# Editing a minibinder against a cyclophilin-like domain

The target is a cyclophilin-like domain-containing protein.

Target sequence: MKNVITLSAAAAIVLASCGGDTGSKRLKGGSTVSSEVRIKMSFHNQEVIVKMDDHPTSRDFINQLPLTLTFEDYAGTEKISMLTRRLNTESAPSGFDPAAGDFTYYSPWGNLALFYRDFGYSSGLIKLGHIESGREKLADLNGEVTLQRVETGGGESE

Starting minibinder: QLSPEQIFEAVQDAEYYTDDEIESIKKRLVRATGNEEAVEELVEAAASGEYDEDELLELAERVVQ

The predicted pose of the binder on its target:
């Protein structure tokens, strides 16, 4: 019985009725149905997918992709890589308390930090996104990593 | 493994960081190196305005030793 789709499908078909884009309800421009930009981190024939937040700092990072960066372990809590160009932090909160899976930028040093354990509140730390898949591979994330924006699947225009 | 240059860059602007940011830099340096005493010396030197580049780099080298 694979009728899981029936409920959603009926919705999809009829809501494709969409005149009612109401489902997506367009949040003022730009943010389309899924304002979820994803990036892929590729290393050692593995990949990690990060769902990106949408704010000035995360957009600044996304606009620099693709990048090849070197990641190394930091303190047994995170993987870090120095950026050669600092990100725009003008609108960013003053800090936050990262959780495992958070993909972040540490503005005092200008480095990316991808947490795989808790670290504690850090001023100057800015969340850029969160790992969507591949979190178990973070312990092996060392050395050269290619970061690139992932196209949204599904045949949507654009 | 942090380089002395990375550590120097993190502290070279200490007079422009907030007290909270300075504390977060200390925590990050101690967490990565275990050298609480060397980190405190470095950050204290940077905050005092007594940092020239050579002196801060020497302190940064002690942090990663």
């Amino acid at each position: 019985m694979k009728n899981v789709i029936t409920l959603s499908a009926a919705a999809a078909i009829v809501l494709a009725s969409c005149g009612g884009d109401t489902g997506s309800k367009r949040l003022k421009g730009g943010s389309t149905v899924s304002s979820e930009v994803r990036i892929k981190m590729s290393f050692h024939n593995q990949e990690v997918i990060v769902k990106m937040d949408d704010h000035p700092t995360s957009r600044d990072f996304i606009n620099q992709l693709p990048l090849t960066l070197t990641f190394e372990d930091y303190a047994g809590t995170e993987k870090i890589s120095m950026l050669t160009r600092r990100l725009n932090t003008e609108s960013a909160p003053s800090g936050f308390d990262p959780a495992a899976g958070d993909f972040t930028y540490y503005s005092p040093w200008g480095n990316l930090a991808l947490f795989y354990r808790d670290f504690g509140y850090s001023s100057g730390l800015i969340k850029l996104g969160h790992i969507e898949s591949g979190r178990e591979k973070l312990a092996d994330l060392n050395g050269e990593v290619t970061l690139q924006r992932v196209e949204t699947g599904g045949g949507e225009s654009e | 493994q942090l380089s002395p240059e990375q550590i120097f860059e993190a502290v070279q602007d200490a007079e422009y960081y907030t007290d909270d940011e300075i504390e977060s830099i200390k925590k990050r340096l101690v967490r990565a190196t275990g050298n609480e005493e060397a980190v405190e010396e470095l950050v204290e030197a940077a905050a005092s305005g007594e940092y020239d580049e050579d002196e801060l780099l020497e302190l940064a080298e002690r942090v990663v030793q």

All structures and effects on binding described here come from computation, not from experiments.

## 1. Ala32His

The model suggests that Ala32His leaves affinity far lower than in the parent, meaning the best design so far. Binder Ala32, in helix 2, rests against target Tyr74, while the histidine mutant cannot be placed reliably. An imidazole ring may be too bulky for a spot that suits a methyl group.

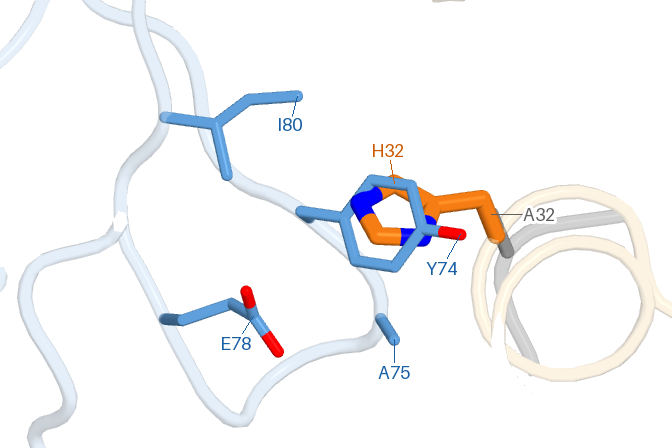
Ala32His near target Tyr74, Ala75 and Glu78, with the old side chain gray, the new one orange and target residues blue. Throughout, dashed lines are the polar contacts of just the one model drawn; only those that persist from model to model count as bonds in the text.

## 2. Arg31Lys

With Arg31Lys, predicted affinity rises, and this mutant becomes the parent. Both side chains lie against target Ala75 and Phe119 from helix 2, but binder Lys27 now gains a hydrogen bond to the backbone of target Tyr121. Perhaps the slimmer lysine keeps a useful charge while letting the helix settle better.

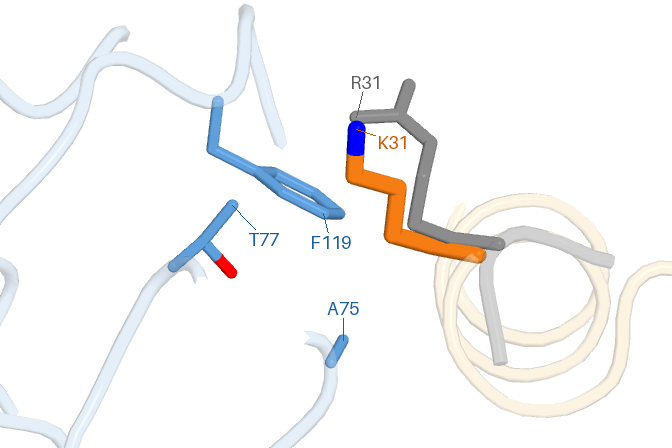
Arg31Lys with target Ala75, Thr77 and Phe119.

## 3. Ala10Pro + Asp20Glu + Ile25Phe

Ala10Pro + Asp20Glu + Ile25Phe is a large step backward in predicted binding, with no dependable bound structure. In the parent, helix 1's Ala10 contacts target Trp109. On helix 2, Asp20 grazes target Ser123, and Ile25 sits against target Tyr106, Pro108 and Trp109. Proline could distort the helix and phenylalanine could crowd the interface, but this mutant cannot separate the edits.

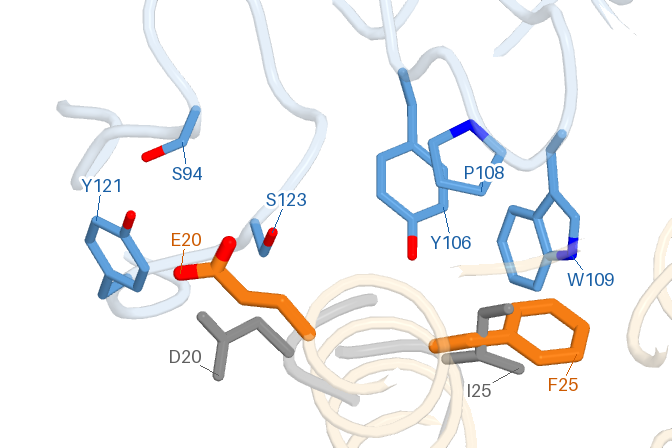
Ile25Phe and Asp20Glu with target Tyr106, Pro108, Trp109 and Ser123.

## 4. Ala10Val

The Ala10Val mutant is predicted to be a much worse binder than the parent. Ala10 packs against target Trp109 and hydrogen-bonds to it through the binder backbone. Val10 touches both Trp109 and target Tyr106, but its backbone bond goes to Tyr106 and the binder docks differently. Branching so close to the backbone may not fit the original arrangement.

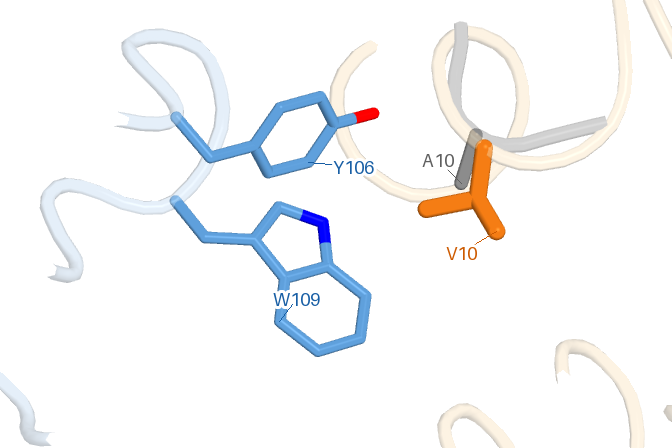
Ala10Val with target Tyr106 and Trp109.

## 5. Lys31Met

With Lys31Met, the modelled complex is likely much looser. Binder Lys31 lies on target Ala75 and Phe119, whereas the mutant finds no convincing binding mode. Methionine offers a similar flexible chain without the charge, so nonpolar packing alone seems insufficient here.

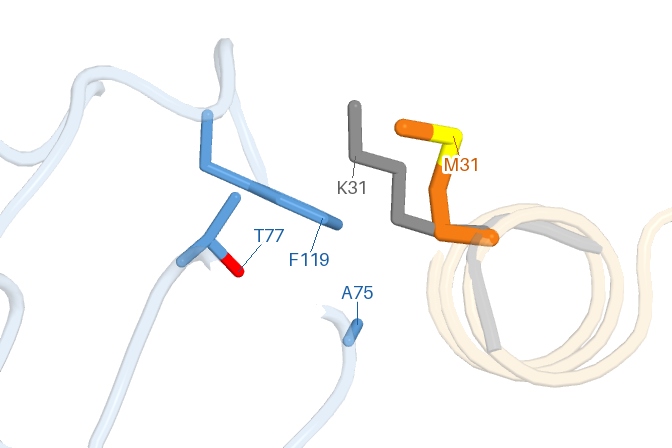
Lys31Met with target Ala75, Thr77 and Phe119.

## 6. Lys27Arg

Lys27Arg is expected to weaken the complex greatly, and its placement becomes uncertain. Binder Lys27, on helix 2, leans on target Phe119 and hydrogen-bonds to the backbone of target Tyr121. Arginine keeps the charge, but its broad guanidinium group may fit this loop less well than a compact amine.

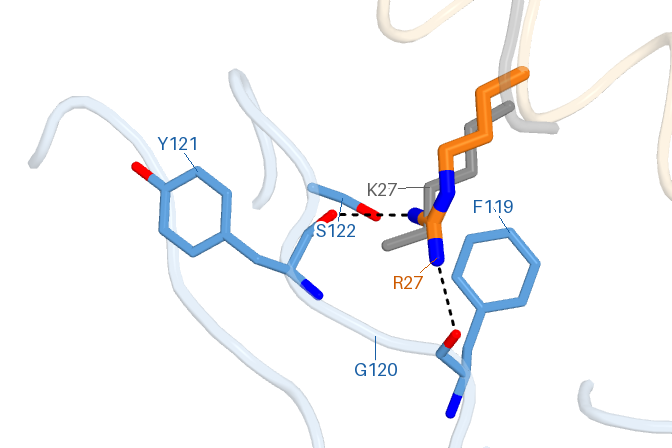
Lys27Arg beside target Phe119, Gly120 and Tyr121.

## 7. Glu9Arg

The model puts affinity far lower with Glu9Arg. Neither side chain at this helix 1 position holds a lasting contact with the target, although binder Ser24 loses its packing against target Ser122. The charge reversal may act indirectly, but the contacts do not explain so large a drop.

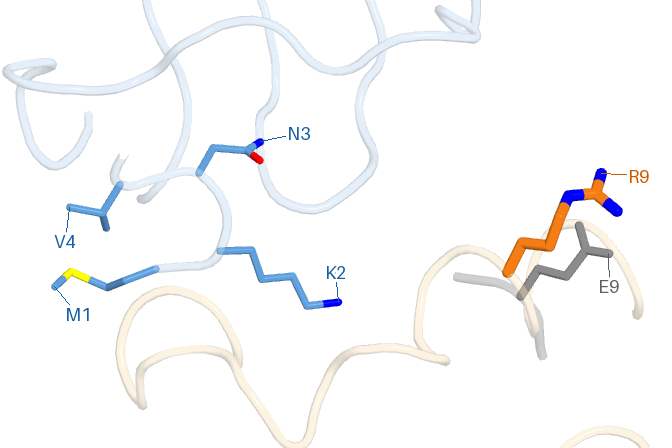
Glu9Arg with target residues Met1 through Val4.

## 8. Asp20Glu

For Asp20Glu alone, predicted affinity falls sharply. Binder Asp20 only brushes target Ser123, yet one extra methylene leaves the model without a trustworthy complex. That faint contact hardly explains the loss. This edit could have been enough to sink mutant 3, so that result says little about Ala10Pro or Ile25Phe.

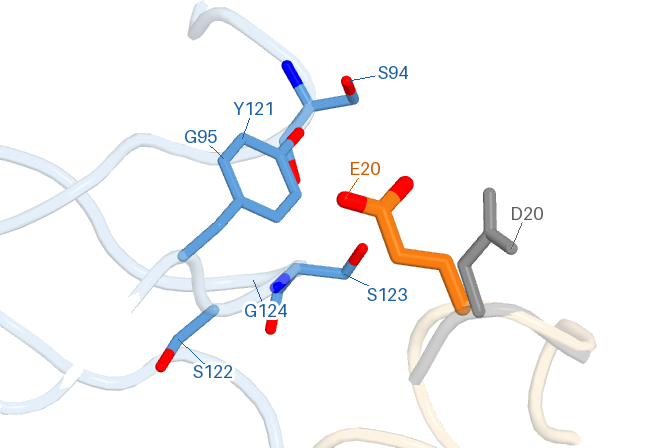
Asp20Glu near target Tyr121, Ser122 and Ser123.

## 9. Glu9Val

In predicted binding, Glu9Val is a step backward, though a smaller one than Glu9Arg. Binder position 9 again has no persistent target contact before or after. Valine's modest helix propensity could matter, but the interface offers no explanation.

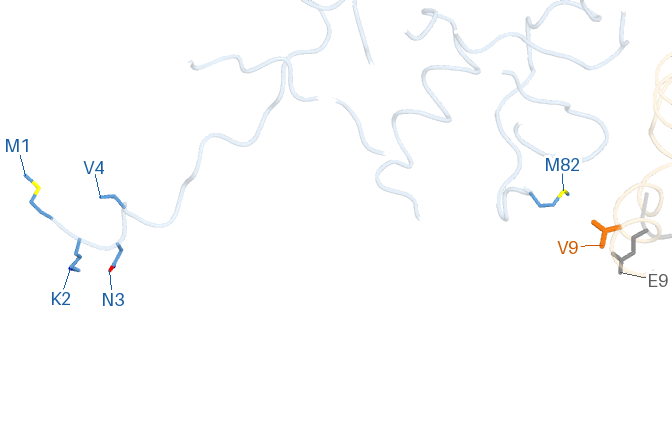
Glu9Val with target Met1 through Val4 and Met82.

## 10. Glu21Phe

The Glu21Phe mutant comes out as a far worse binder in the model. Glu21, on helix 2, rests against target Pro108, and with phenylalanine no clear docking emerges. Aromatic rings often stack well on proline, but this one may be too large or rigid for the space.

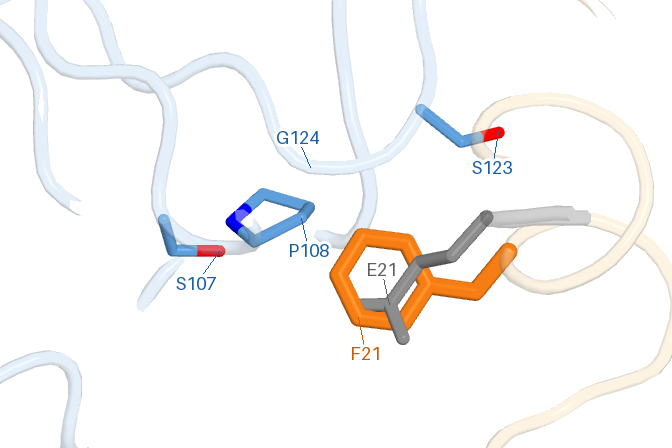
Glu21Phe with target Ser107, Pro108 and Ser123.

## 11. Tyr17Arg + Ile25Leu + Arg28Ala

With Tyr17Arg + Ile25Leu + Arg28Ala, the predicted complex is likely far looser, and its geometry is unresolved. In the parent, loop residue Tyr17 packs against target Pro108 and hydrogen-bonds to its backbone, while Ile25 also covers Pro108. Arg28, on helix 2, forms a salt bridge with target Glu78 and lies among target Tyr74, Tyr106, Trp109 and Phe119. Alanine can replace neither that charge nor that reach, making it a plausible culprit, though the other edits may contribute.

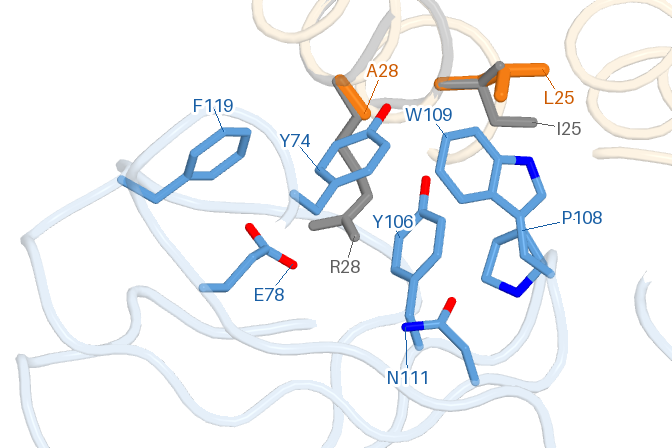
Arg28Ala and Ile25Leu with target Tyr74, Glu78, Tyr106, Pro108, Trp109 and Phe119.

## 12. Ala10Asn + Ser24Tyr + Arg28Ser

Ala10Asn + Ser24Tyr + Arg28Ser is expected to weaken the complex severely, and no reliable structure results. Binder Ser24, on helix 2, hydrogen-bonds to target Tyr106 and the backbone of target Ser123, a snug setting where tyrosine may not fit. Serine cannot reproduce Arg28's salt bridge, and asparagine puts a polar group where Ala10 meets target Trp109. Any of these could be responsible.

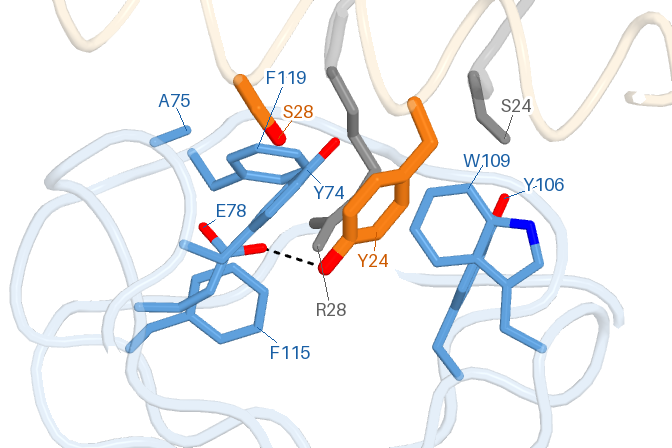
Ser24Tyr and Arg28Ser with target Tyr74, Glu78, Tyr106 and Phe119.

## 13. Lys31Glu

The model suggests that Lys31Glu leaves affinity much lower. Glutamate still lies against target Ala75 and Phe119, while binder Ser24 loses contact with target Ser122. With lysine and arginine both ahead of methionine and glutamate, position 31 appears to want positive charge, perhaps because target Glu78 is nearby.

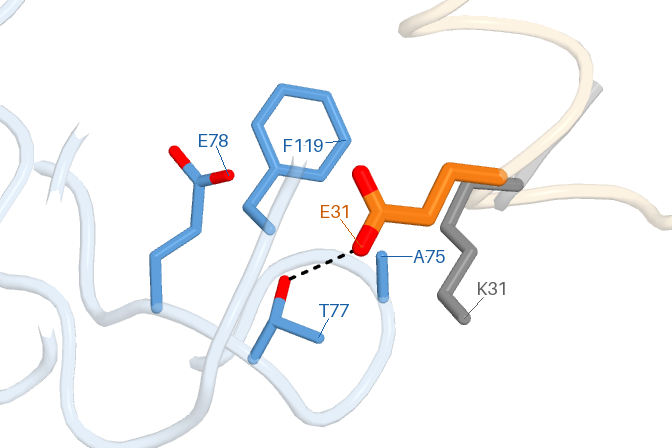
Lys31Glu with target Ala75, Thr77, Glu78 and Phe119.

## 14. Leu29Val

For Leu29Val, computed affinity falls. Valine still touches target Trp109 from helix 2, but binder Ile25 loses its contact with that ring and binder Glu21 loses target Pro108. The shorter, beta-branched side chain probably supports the surrounding packing less well.

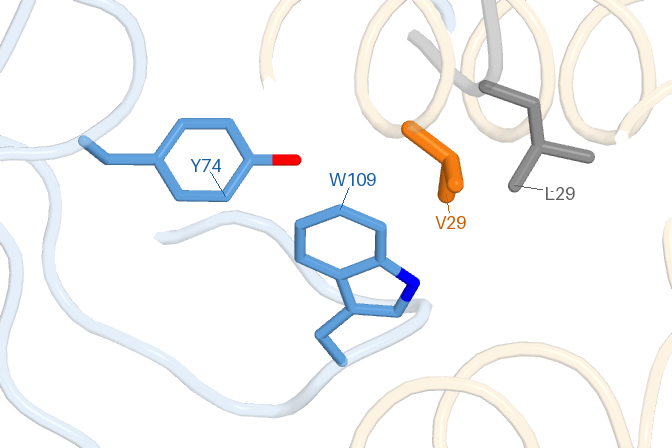
Leu29Val with target Tyr74 and Trp109.

## 15. Ala10Lys

In predicted binding, Ala10Lys improves on the parent and is carried forward. Lysine keeps both the backbone hydrogen bond and the packing with target Trp109. Unlike valine, it is unbranched and comfortable in a helix, and its long chain could cover more of the indole. That is an inference, since its contact partner is unchanged.

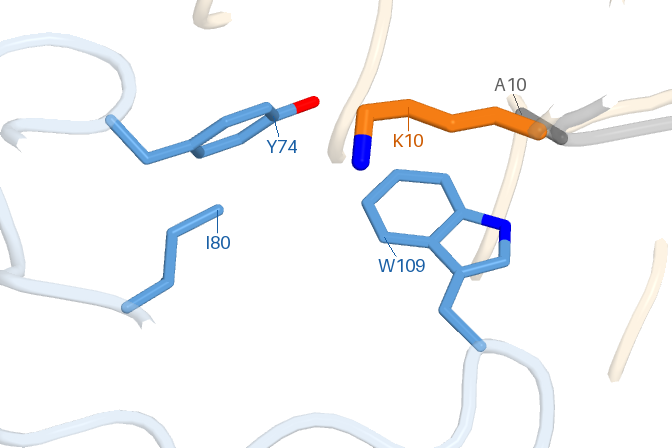
Ala10Lys with target Tyr74, Ile80 and Trp109.

## 16. Lys27Ile

The Lys27Ile mutant is predicted to bind worse. In this parent, Lys27 only skims target Phe119 and Tyr121, whereas isoleucine packs against Phe119. Firmer nonpolar contact is evidently not enough. Given the arginine result, lysine's slender shape and terminal amine may both matter.

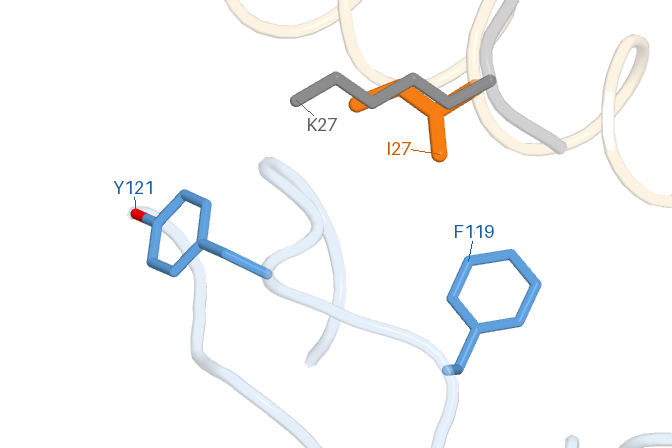
Lys27Ile with target Phe119 and Tyr121.

## 17. Asp20Ser

With Asp20Ser, the modelled complex is likely about as tight as before, and the parent keeps Asp20. Both residues just graze target Ser123, and binder Arg28 loses its packing against target Tyr74 at no evident cost. Since serine is tolerated and glutamate is not, short length may matter more than charge here.

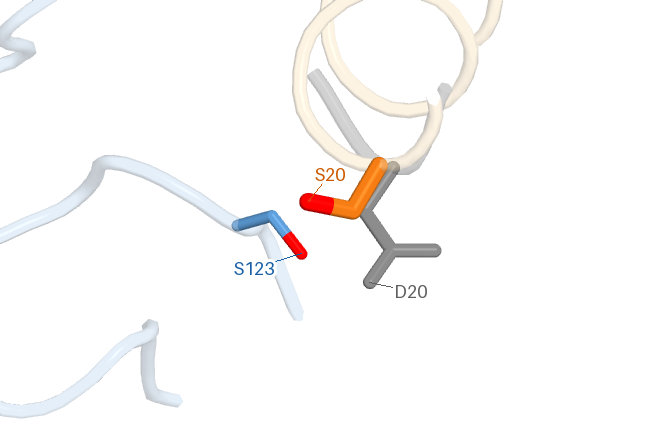
Asp20Ser beside target Ser123.

## 18. Glu9Leu + Glu21Leu + Ala47Glu

Glu9Leu + Glu21Leu + Ala47Glu is expected to strengthen the complex, and all three edits are kept. Binder Leu21 rests against target Ser123, whereas Glu21 lay on Pro108. Leucine may fit where the larger phenylalanine seemingly could not. Neither position 9 nor position 47, in helix 3, makes lasting target contact before or after. Position 21 shows the visible change, but no edit is tested alone, so none can take the credit.

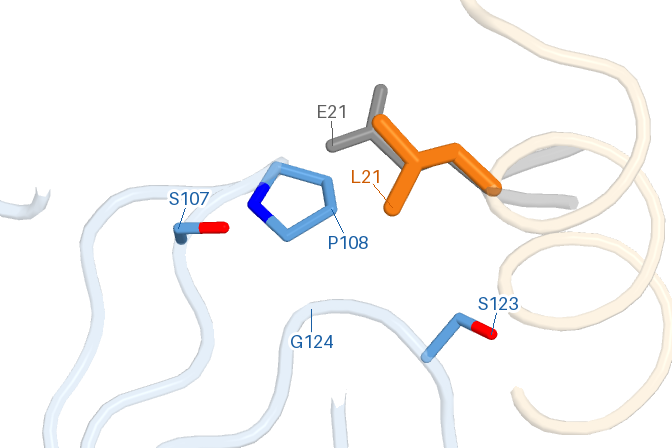
Glu21Leu with target Ser107, Pro108, Ser123 and Gly124.

## What this target wants

Mutant 18 is the best design overall, carrying Glu9Leu + Ala10Lys + Glu21Leu + Arg31Lys + Ala47Glu. Its predicted binding is far better than that of the starting design, and its interface is confidently modelled.

Final minibinder: QLSPEQIFLKVQDAEYYTDDLIESIKKRLVKATGNEEAVEELVEAAESGEYDEDELLELAERVVQ

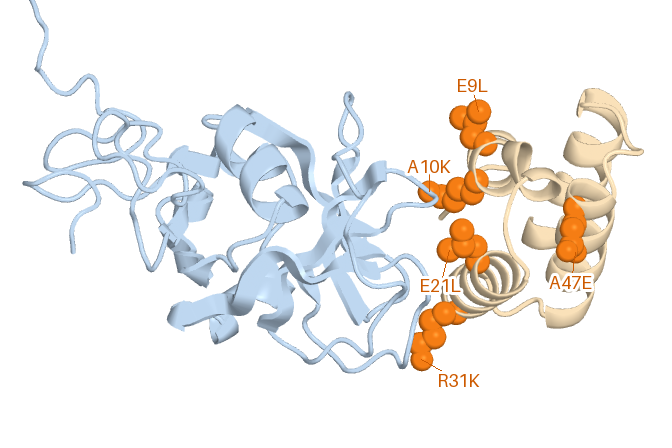
The whole final complex, with the target pale blue, the binder pale orange and side chains that differ from the start as orange spheres.

The predictions favor a binder that lays helix 2 across the target's Tyr74, Tyr106, Trp109 and Phe119. At its center, binder Arg28 pairs with target Glu78, Ser24 supplies hydrogen bonds from a small side chain, and Ile25 covers target Pro108 and Trp109. Outside the helix, binder Tyr17 holds target Pro108, and Leu2 meets target Tyr74. Positions 17, 24, 25 and 28 are only edited in combination and Leu2 not at all, so their case rests mainly on contacts.

Single edits favor lysine at binder position 10 against target Trp109, and at 27 and 31 against target Phe119. They also favor full-length leucine at 29, small alanine at 32 and a short side chain at 20. Leucine at 9 and 21 and glutamate at 47 are supported only as a set.

The predictions argue against valine at 10 or 29, rings at 21 or 32, glutamate at 20, and losing the positive charge at 31. Even conservative swaps such as Lys27Arg can be costly, as can arginine or valine at position 9, which has no lasting contact with the target.